Reshaping a minibinder against a Marinobacter antitoxin protein

The binder covers a mostly helical face of its target, the antitoxin Xre/MbcA/ParS-like toxin-binding domain-containing protein from Marinobacter. Arginines and lysines rim a hydrophobic patch there, and the target's N-terminal loop runs alongside.

Target sequence: MYLPPEISKFNFKSKLGYVALRAFFRICKDWNTTVDEQCRLLKVGLIELERLRKLPPEPLDRDKLVRIRCFVLTYKAMVAEHGSVAKANREMRAPRRAQPFVGKTPLQLMLNGGIIGIASACKALAGEVPEIEPPVAKAS

Starting binder, 87 residues: MSFSPEEQKDFEDIAKEDILDEIREMSDEELERLVEAILAAARHYRISISQSFEELVRLGRENPRAFEDFLLKFLDVVEEIEEEEEQ

Computed backbone of the complex, before any changes:
């Protein structure tokens, strides 16, 4: 089984963790976040964030996957609402008066509210939120 | 732990834009090496590619999104071959 290294880094469709992390860091770039903000969005320390930036071959835990899914849903919803990526990204830092923002920006709510703040922003902006709690048992 | 195809697609849509930017930012040398790797893998897996080295490099420069689509479809074919050989 041989795949040259130059293309193997793109062969990650079957690796959910790889794809999620690429999406996360791309969204972080578009939202113009700092390293400290990225740590807060994933609830990780700096050392772990830098390890994740190297796109490790291991599975990503469910807490991080749920967070990233909220970010992806929010990102897509903001682009759909505003009609352009550039405007959508600026609006992530624009204050909103309605619940749950109450004068905070979408990014502020996500940064300061933990998983609940992230889910609240996602629900308000995208109209849906991923299941935060894992399934109790598998159905046959 | 498993995730739905819809969850994976959401991640893939954003990841594709990241790959696109990576292709756009490649130096000429980096793009040429990527095309060489694609053609080498195609020979190994016996995948027919009608475009030449020069045509693929030009595609990557002039239409990075089309090149990205080509690359991802090529990798889908490689994955299918690998799954069949595993059986």
């Amino acid at each position: 089984m041989y795949l040259p290294p130059e293309i193997s880094k793109f062969n990650f469709k079957s690796k959910l963790g790889y794809v999620a992390l690429r999406a996360f860091f791309r969204i972080c770039k578009d939202w113009n976040t700092t390293v400290d903000e990225q740590c807060r969005l994933l609830k990780v320390g700096l050392i772990e964030l830098e390890r994740l930036r190297k796109l490790p071959p291991e599975p990503l835990d469910r807490d991080k996957l749920v967070r990233i899914r909220c970010f992806v849903l929010t990102y897509k919803a903001m682009v759909a609402e505003h009609g352009s990526v550039a405007k959508a990204n600026r609006e992530m830092r624009a204050p909103r008066r309605a619940q749950p923002f109450v004068g905070k920006t979408p990014l502020q709510l996500m940064l300061n509210g933990g998983i609940i703040g992230i889910a609240s922003a996602c629900k308000a902006l995208a109209g849906e939120v991923p299941e935060i709690e894992p399934p109790v048992a598998k159905a046959s | 732990m498993s995730f739905s195809p819809e969850e994976q697609k959401d991640f893939e849509d954003i990841a594709k834009e990241d790959i696109l930017d990576e292709i756009r930012e490649m130096s000429d040398e980096e793009l040429e090496r990527l095309v060489e790797a694609i053609l080498a893998a195609a020979r190994h897996y016996r995948i027919s590619i009608s475009q030449s080295f020069e045509e693929l490099v030009r595609l990557g420069r002039e239409n990075p999104r089309a090149f990205e689509d080509f690359l991802l479809k090529f990798l889908d074919v490689v994955e299918e071959i690998e799954e069949e050989e595993e059986q």

All structures and binding changes here are computed predictions, not experimental observations. Each round mutates the reference, the best design so far, and only a variant that improves on it is carried forward.

Round 1 evaluates E12A+I14V+E22S, and the result is a looser predicted binder than the starting design. In the binder's first helix, V14 meets the same target residues as isoleucine, including A23, I27 and V72, with one carbon fewer. S22 gives up salt bridges to target K9 and R22, while position 12 only grazes target V19 either way. Thinner packing or lost charge pairing could be responsible.

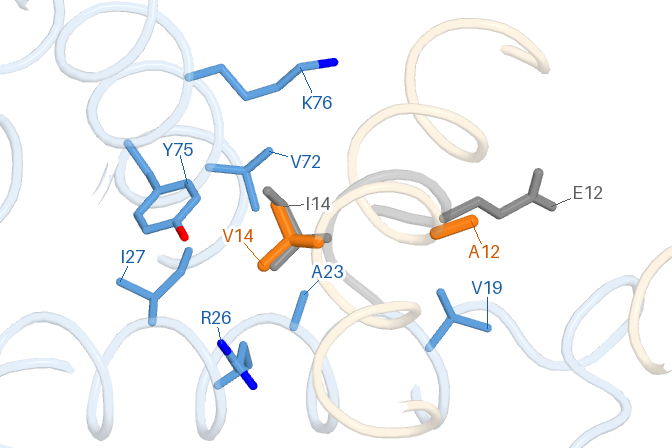
I14V and E12A near target V19, A23, I27 and V72, with old side chains gray, new ones orange and target residues blue. Each close-up shows one of several predicted models, with close polar atoms joined by dashes; only those that persist from model to model count as bonds in the text.

In round 2, the D13E+E82Y variant forms a tighter modelled complex and becomes the reference. The longer E13 reaches target K76 for a salt bridge that aspartate did not make. In the fourth helix, Y82 lies against target K13, whereas glutamate touched target M1. The binder also shifts, and its Y45 hydrogen-bonds to the backbone of target F12. Neither mutation can be credited alone.

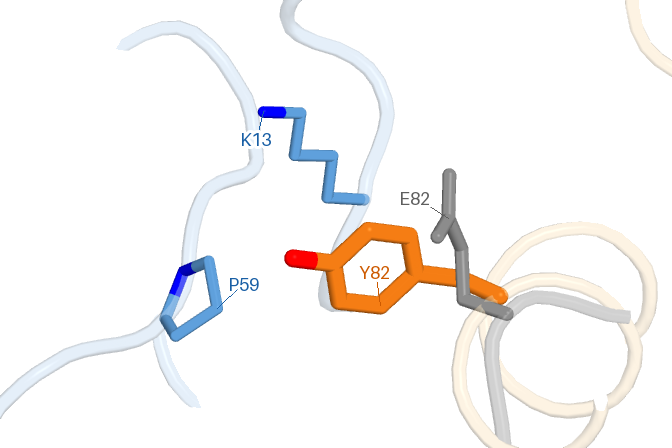
E82Y near target K13 and P59, with the old binder overlaid on the new pose.

Round 3's E30D variant is predicted to bind less strongly. Neither acid at this second-helix position touches the target steadily. Some contacts with target F12 and S14 disappear elsewhere, but nothing local explains why.

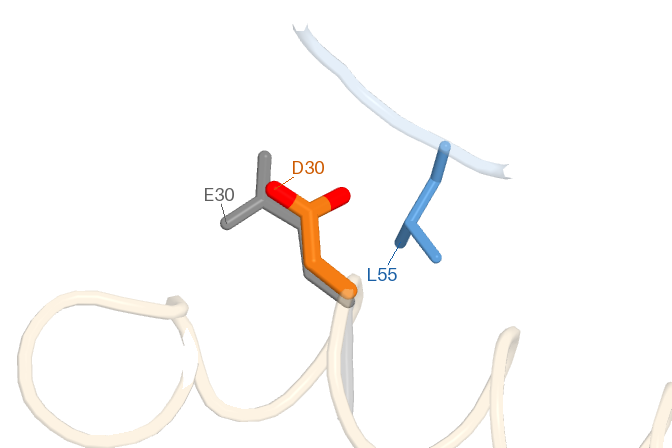
E30D and target L55, with the old binder overlaid on the new pose.

With D10I+D18R+A41V in round 4, predicted binding deteriorates sharply. The variant cannot be placed reliably, so only the old contacts offer clues. Binder D10 paired with target R69 and K76, binder D18 with target R22, and binder A41 touched target F12. Removing two acids and adding a positive charge plausibly suits this basic surface poorly, though valine may also crowd the loop.

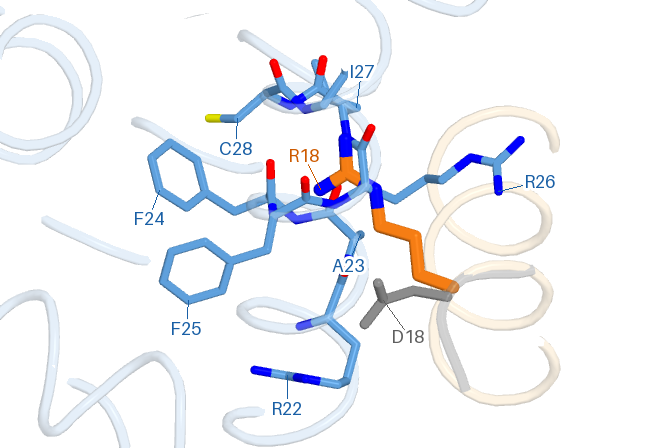
D18R near target R22 and R26, with the variant overlaid on the earlier pose.

Round 5 tests Q8R+E32D+Y82E, and the modelled binder is about as tight as the reference, which stays. R8 keeps glutamine's contact with target L16, position 32 remains off the interface, and E82 still touches target K13 in a shifted pose. Tyrosine seems dispensable at this stage, unless the other mutations compensate.

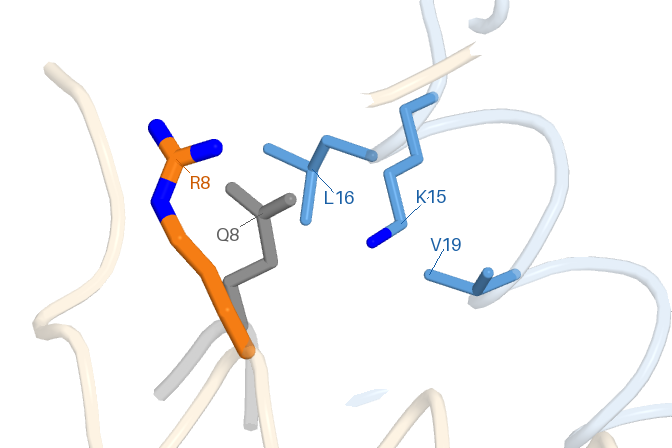
Q8R beside target K15, L16 and V19.

In round 6, the E30I complex is predicted to hold less tightly. Isoleucine makes no lasting target contact either, so the cause is unclear. As with E30D, binder Y45 and E79 lose contacts with the target's loop.

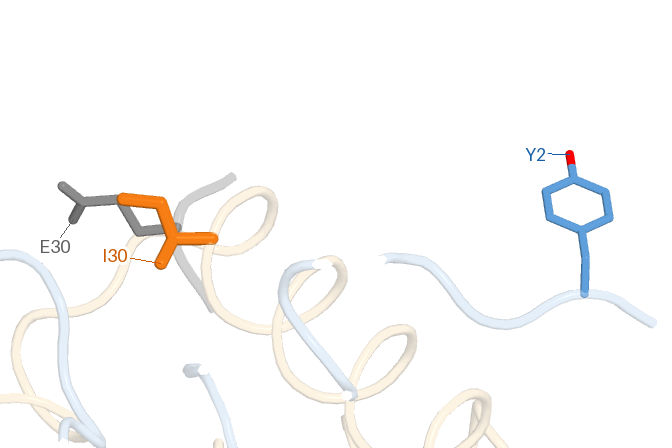
E30I with target Y2.

The E22D variant of round 7 is expected to bind less strongly. Aspartate keeps the salt bridge to target R22 but loses glutamate's packing and backbone hydrogen bond with target M1. Reach therefore appears to matter even when charge is conserved.

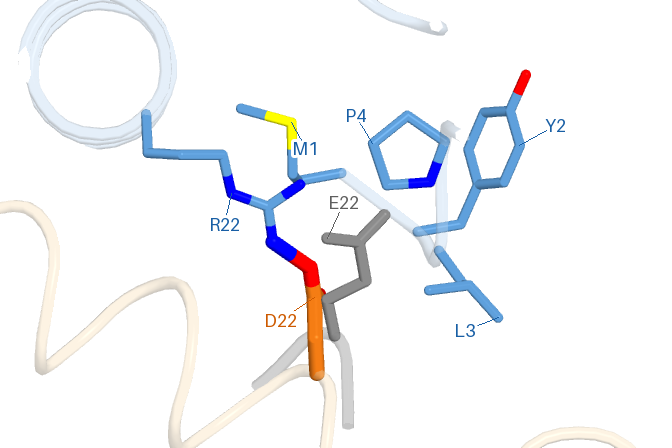
E22D with target M1, Y2 and R22.

For F3Y+E12T+L72G in round 8, computed binding weakens. Near the binder's N-terminus, Y3 retains target L16 and L65 but loses R69. T12 forfeits the reference's salt bridge to target K15, and G72 has no side chain to replace leucine against that same lysine. The pose moves too, and the effects cannot be separated.

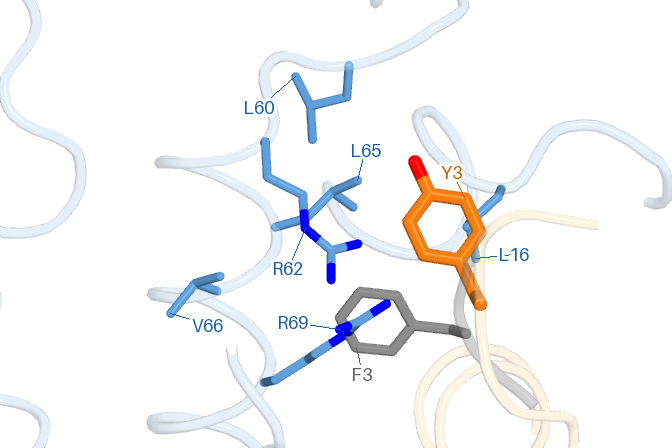
F3Y among target L16, L65, V66 and R69.

Round 9 evaluates A15Q+I19M+D76N, giving a far looser predicted binder. No dependable pose emerges. In the reference, the small A15 nestles against target V19, R22 and A23, where glutamine may not fit. Binder I19 touches target Y18 and R22, and binder D76 makes a salt bridge to target K15 that neutral asparagine cannot. Any of the three could contribute.

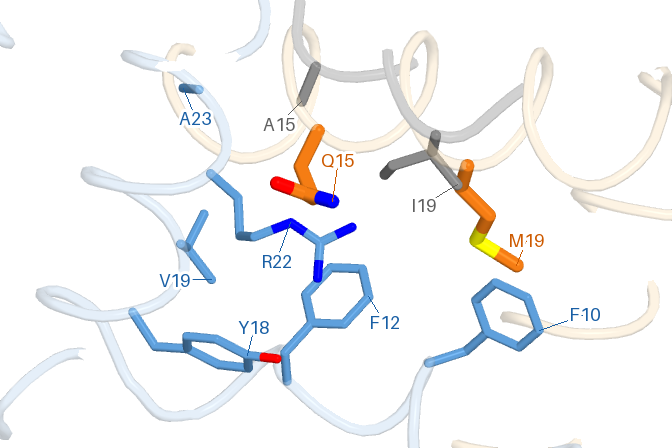
A15Q and I19M near target Y18, V19, R22 and A23.

In round 10, the modelled M26W complex is less tight. The methionine, in a binder loop, rests against target M1, while tryptophan finds no stable partner. A rigid ring may be unable to follow the flexible chain it replaces.

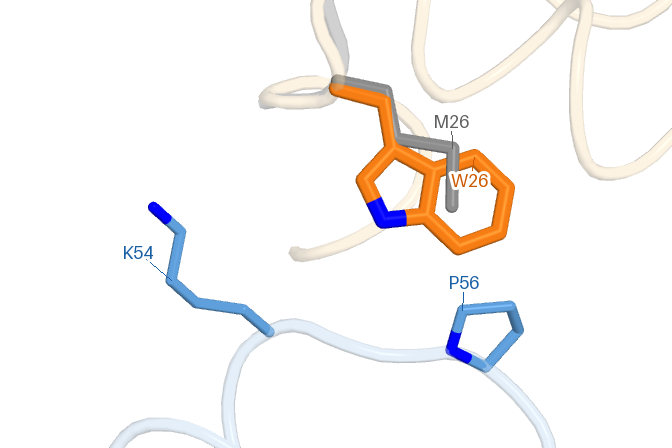
M26W with target K54 and P56, the old binder overlaid on the new pose.

Round 11's E79R variant is predicted to bind less strongly. From the fourth helix, glutamate hydrogen-bonds to target S14 and the backbone of K15 and L16. These begin a target helix, where exposed amides typically welcome an acid. Arginine cannot accept such bonds, and its new contacts with target M1, N11 and K13 in a shifted pose apparently do not compensate.

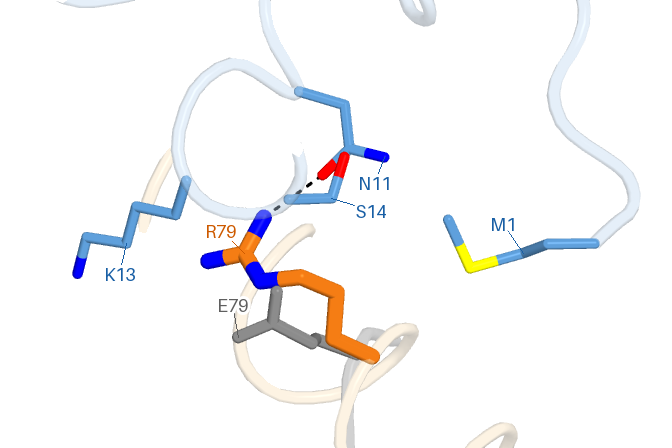
E79R with target M1, N11, K13 and S14, the old binder overlaid on the new pose.

For E12Y in round 12, computed binding deteriorates. The salt bridge to target K15 gives way to a ring that merely brushes target V19, and binder E79 loses contacts nearby. This single mutation suggests that the acid is useful in this pose.

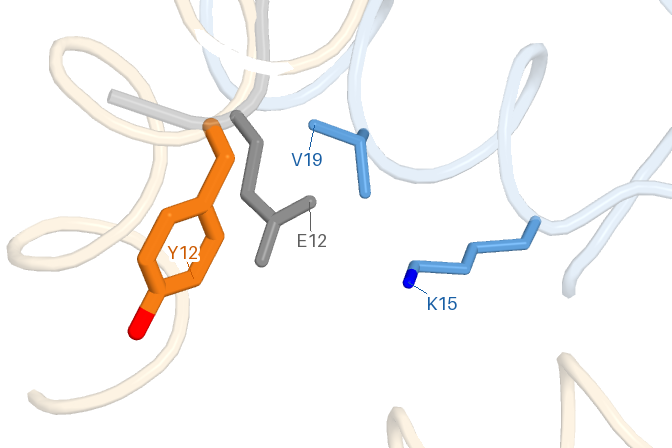
E12Y beside target K15 and V19.

Round 13 tests L72D, and the result is a looser predicted binder. Aspartate trades leucine's contact with target K15 for a salt bridge to target K13. The pose shifts, separating binder E12 from target K15 and binder A15 from target V19 and A23. The new ion pair seems to cost more than it returns.

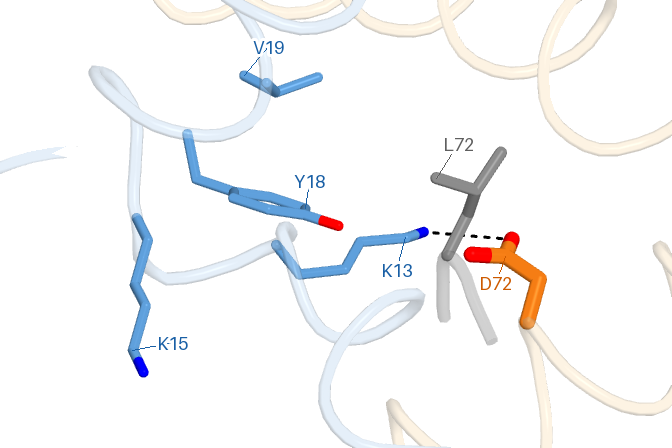
L72D near target K13, K15 and Y18.

In round 14, the I38F complex is modelled as tighter, and this variant becomes the reference. Isoleucine in the second helix touched target F12. Phenylalanine instead meets target F10, as does binder A41 once the pose adjusts, and binder D18 gains a salt bridge to target R26. Pairing two aromatic side chains may seat the target's loop better.

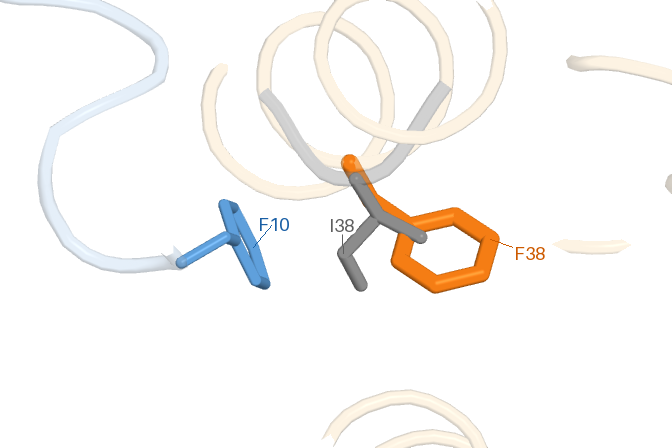
I38F and target F10, with the old binder overlaid on the new pose.

Round 15's Q8V+L75M+E85L variant is predicted to bind more strongly, and all three mutations carry forward. V8 keeps the contact with target L16, and position 85 stays off the interface. M75 retains target F12 and Y18 while exchanging F10 for K15. Flexible methionine may fit this junction of loop and helix well, although its effect is not isolated.

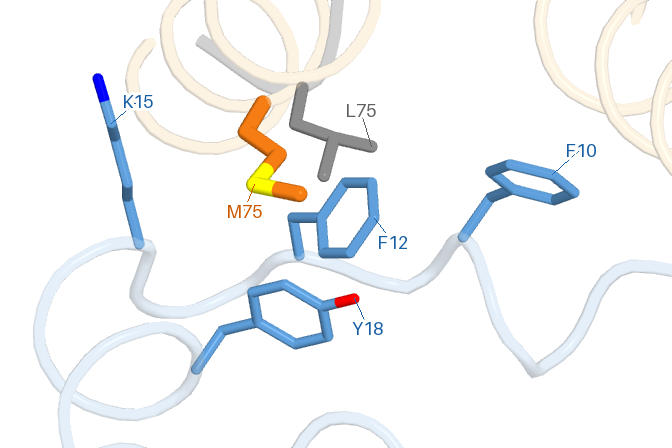
L75M among target F10, F12, K15 and Y18.

With D18E in round 16, predicted binding is essentially unchanged, so the reference stands. Glutamate keeps the salt bridge to target R22 and still touches R26 without bridging to it. As the pose shifts, binder E7 pairs with target R69 and binder E12 parts from target K15, so gains and losses may cancel.

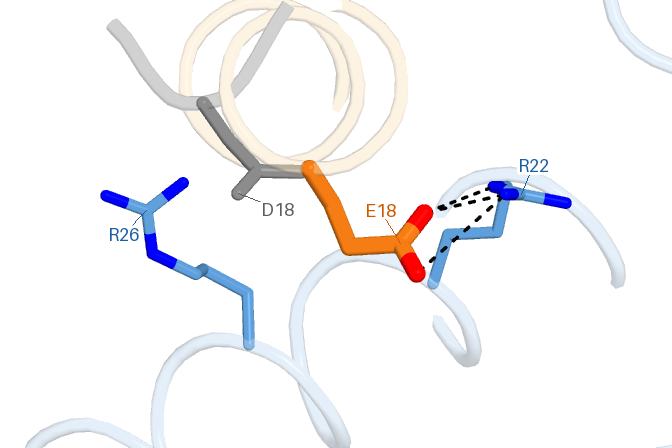
D18E with target R22 and R26.

Round 17 evaluates D10E+E17A+H44Y, yielding a much looser modelled binder. E10 still bridges to target R69 and K76 but no longer packs against the arginine. Position 17 only skims target R26 either way, and Y44 touches target M1 and L3 where histidine touched L3 and I7. These modest changes do not readily explain so large a drop.

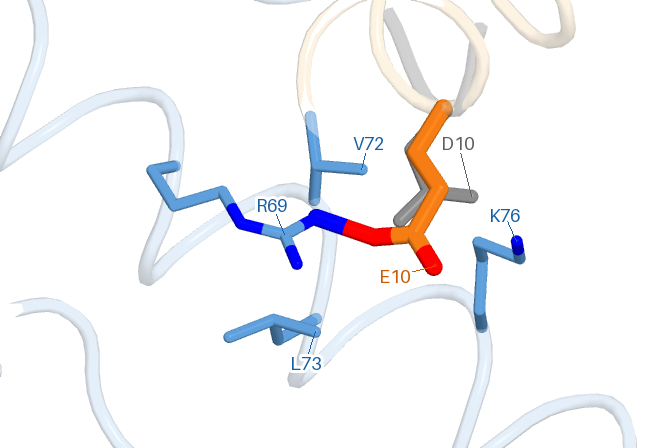
D10E beside target R69, V72, L73 and K76.

In round 18, the M75L+Y82E complex is predicted to be far less tight. Both mutations restore starting residues. L75 keeps target F12 but loses K15 and Y18, while E82 loses tyrosine's hydrogen bond to target N11 and its packing along N11, F12 and K13. Binder F38 and A41 also leave target F10. Since Y82E was tolerated in round 5, either position 75 matters greatly or tyrosine has become more useful in the newer pose.

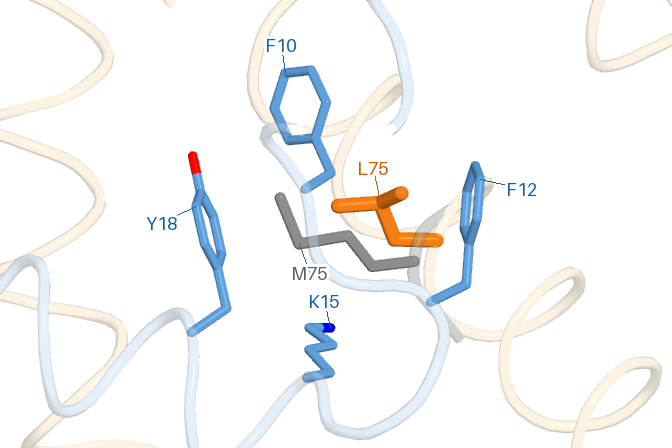
M75L among target F10, F12, K15 and Y18.

The best design is the round 15 variant, carrying Q8V+D13E+I38F+L75M+E82Y+E85L. Its predicted binding is far better than that of the start, and its interface is modelled with confidence.

Final sequence: MSFSPEEVKDFEEIAKEDILDEIREMSDEELERLVEAFLAAARHYRISISQSFEELVRLGRENPRAFEDFLLKFMDVVEEIYEELEQ

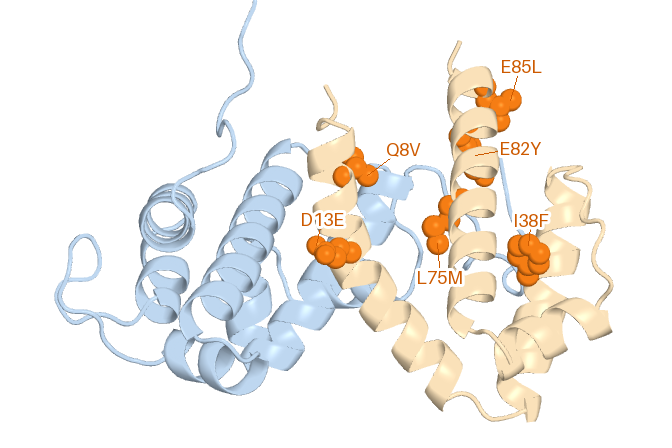
The final complex, with the target pale blue, the binder pale orange and side chains that differ from the start as orange spheres.

The predictions favor a first helix with a hydrophobic center and acidic edges. Binder F11 and I14 cover the patch around target V19, I27 and V72, flanked by binder F3 and a small A15. Binder D10, E12, E13, D18, D21 and E22 answer the basic rim of target K15, R22, R26, R69 and K76. Position 18 accepts either acid, whereas position 22 prefers glutamate.

Along the target's loop, they favor an aromatic F38 against target F10, and M75 together with Y82 around target F12. Near target K15, they favor leucine at binder position 72 and a hydrogen-bonding acid at 79. They argue against reversing the binder's interface acids, putting a charge at 72 and, less certainly, enlarging A15. Even a position without target contacts deserves care, since both replacements of binder E30 weaken predicted binding.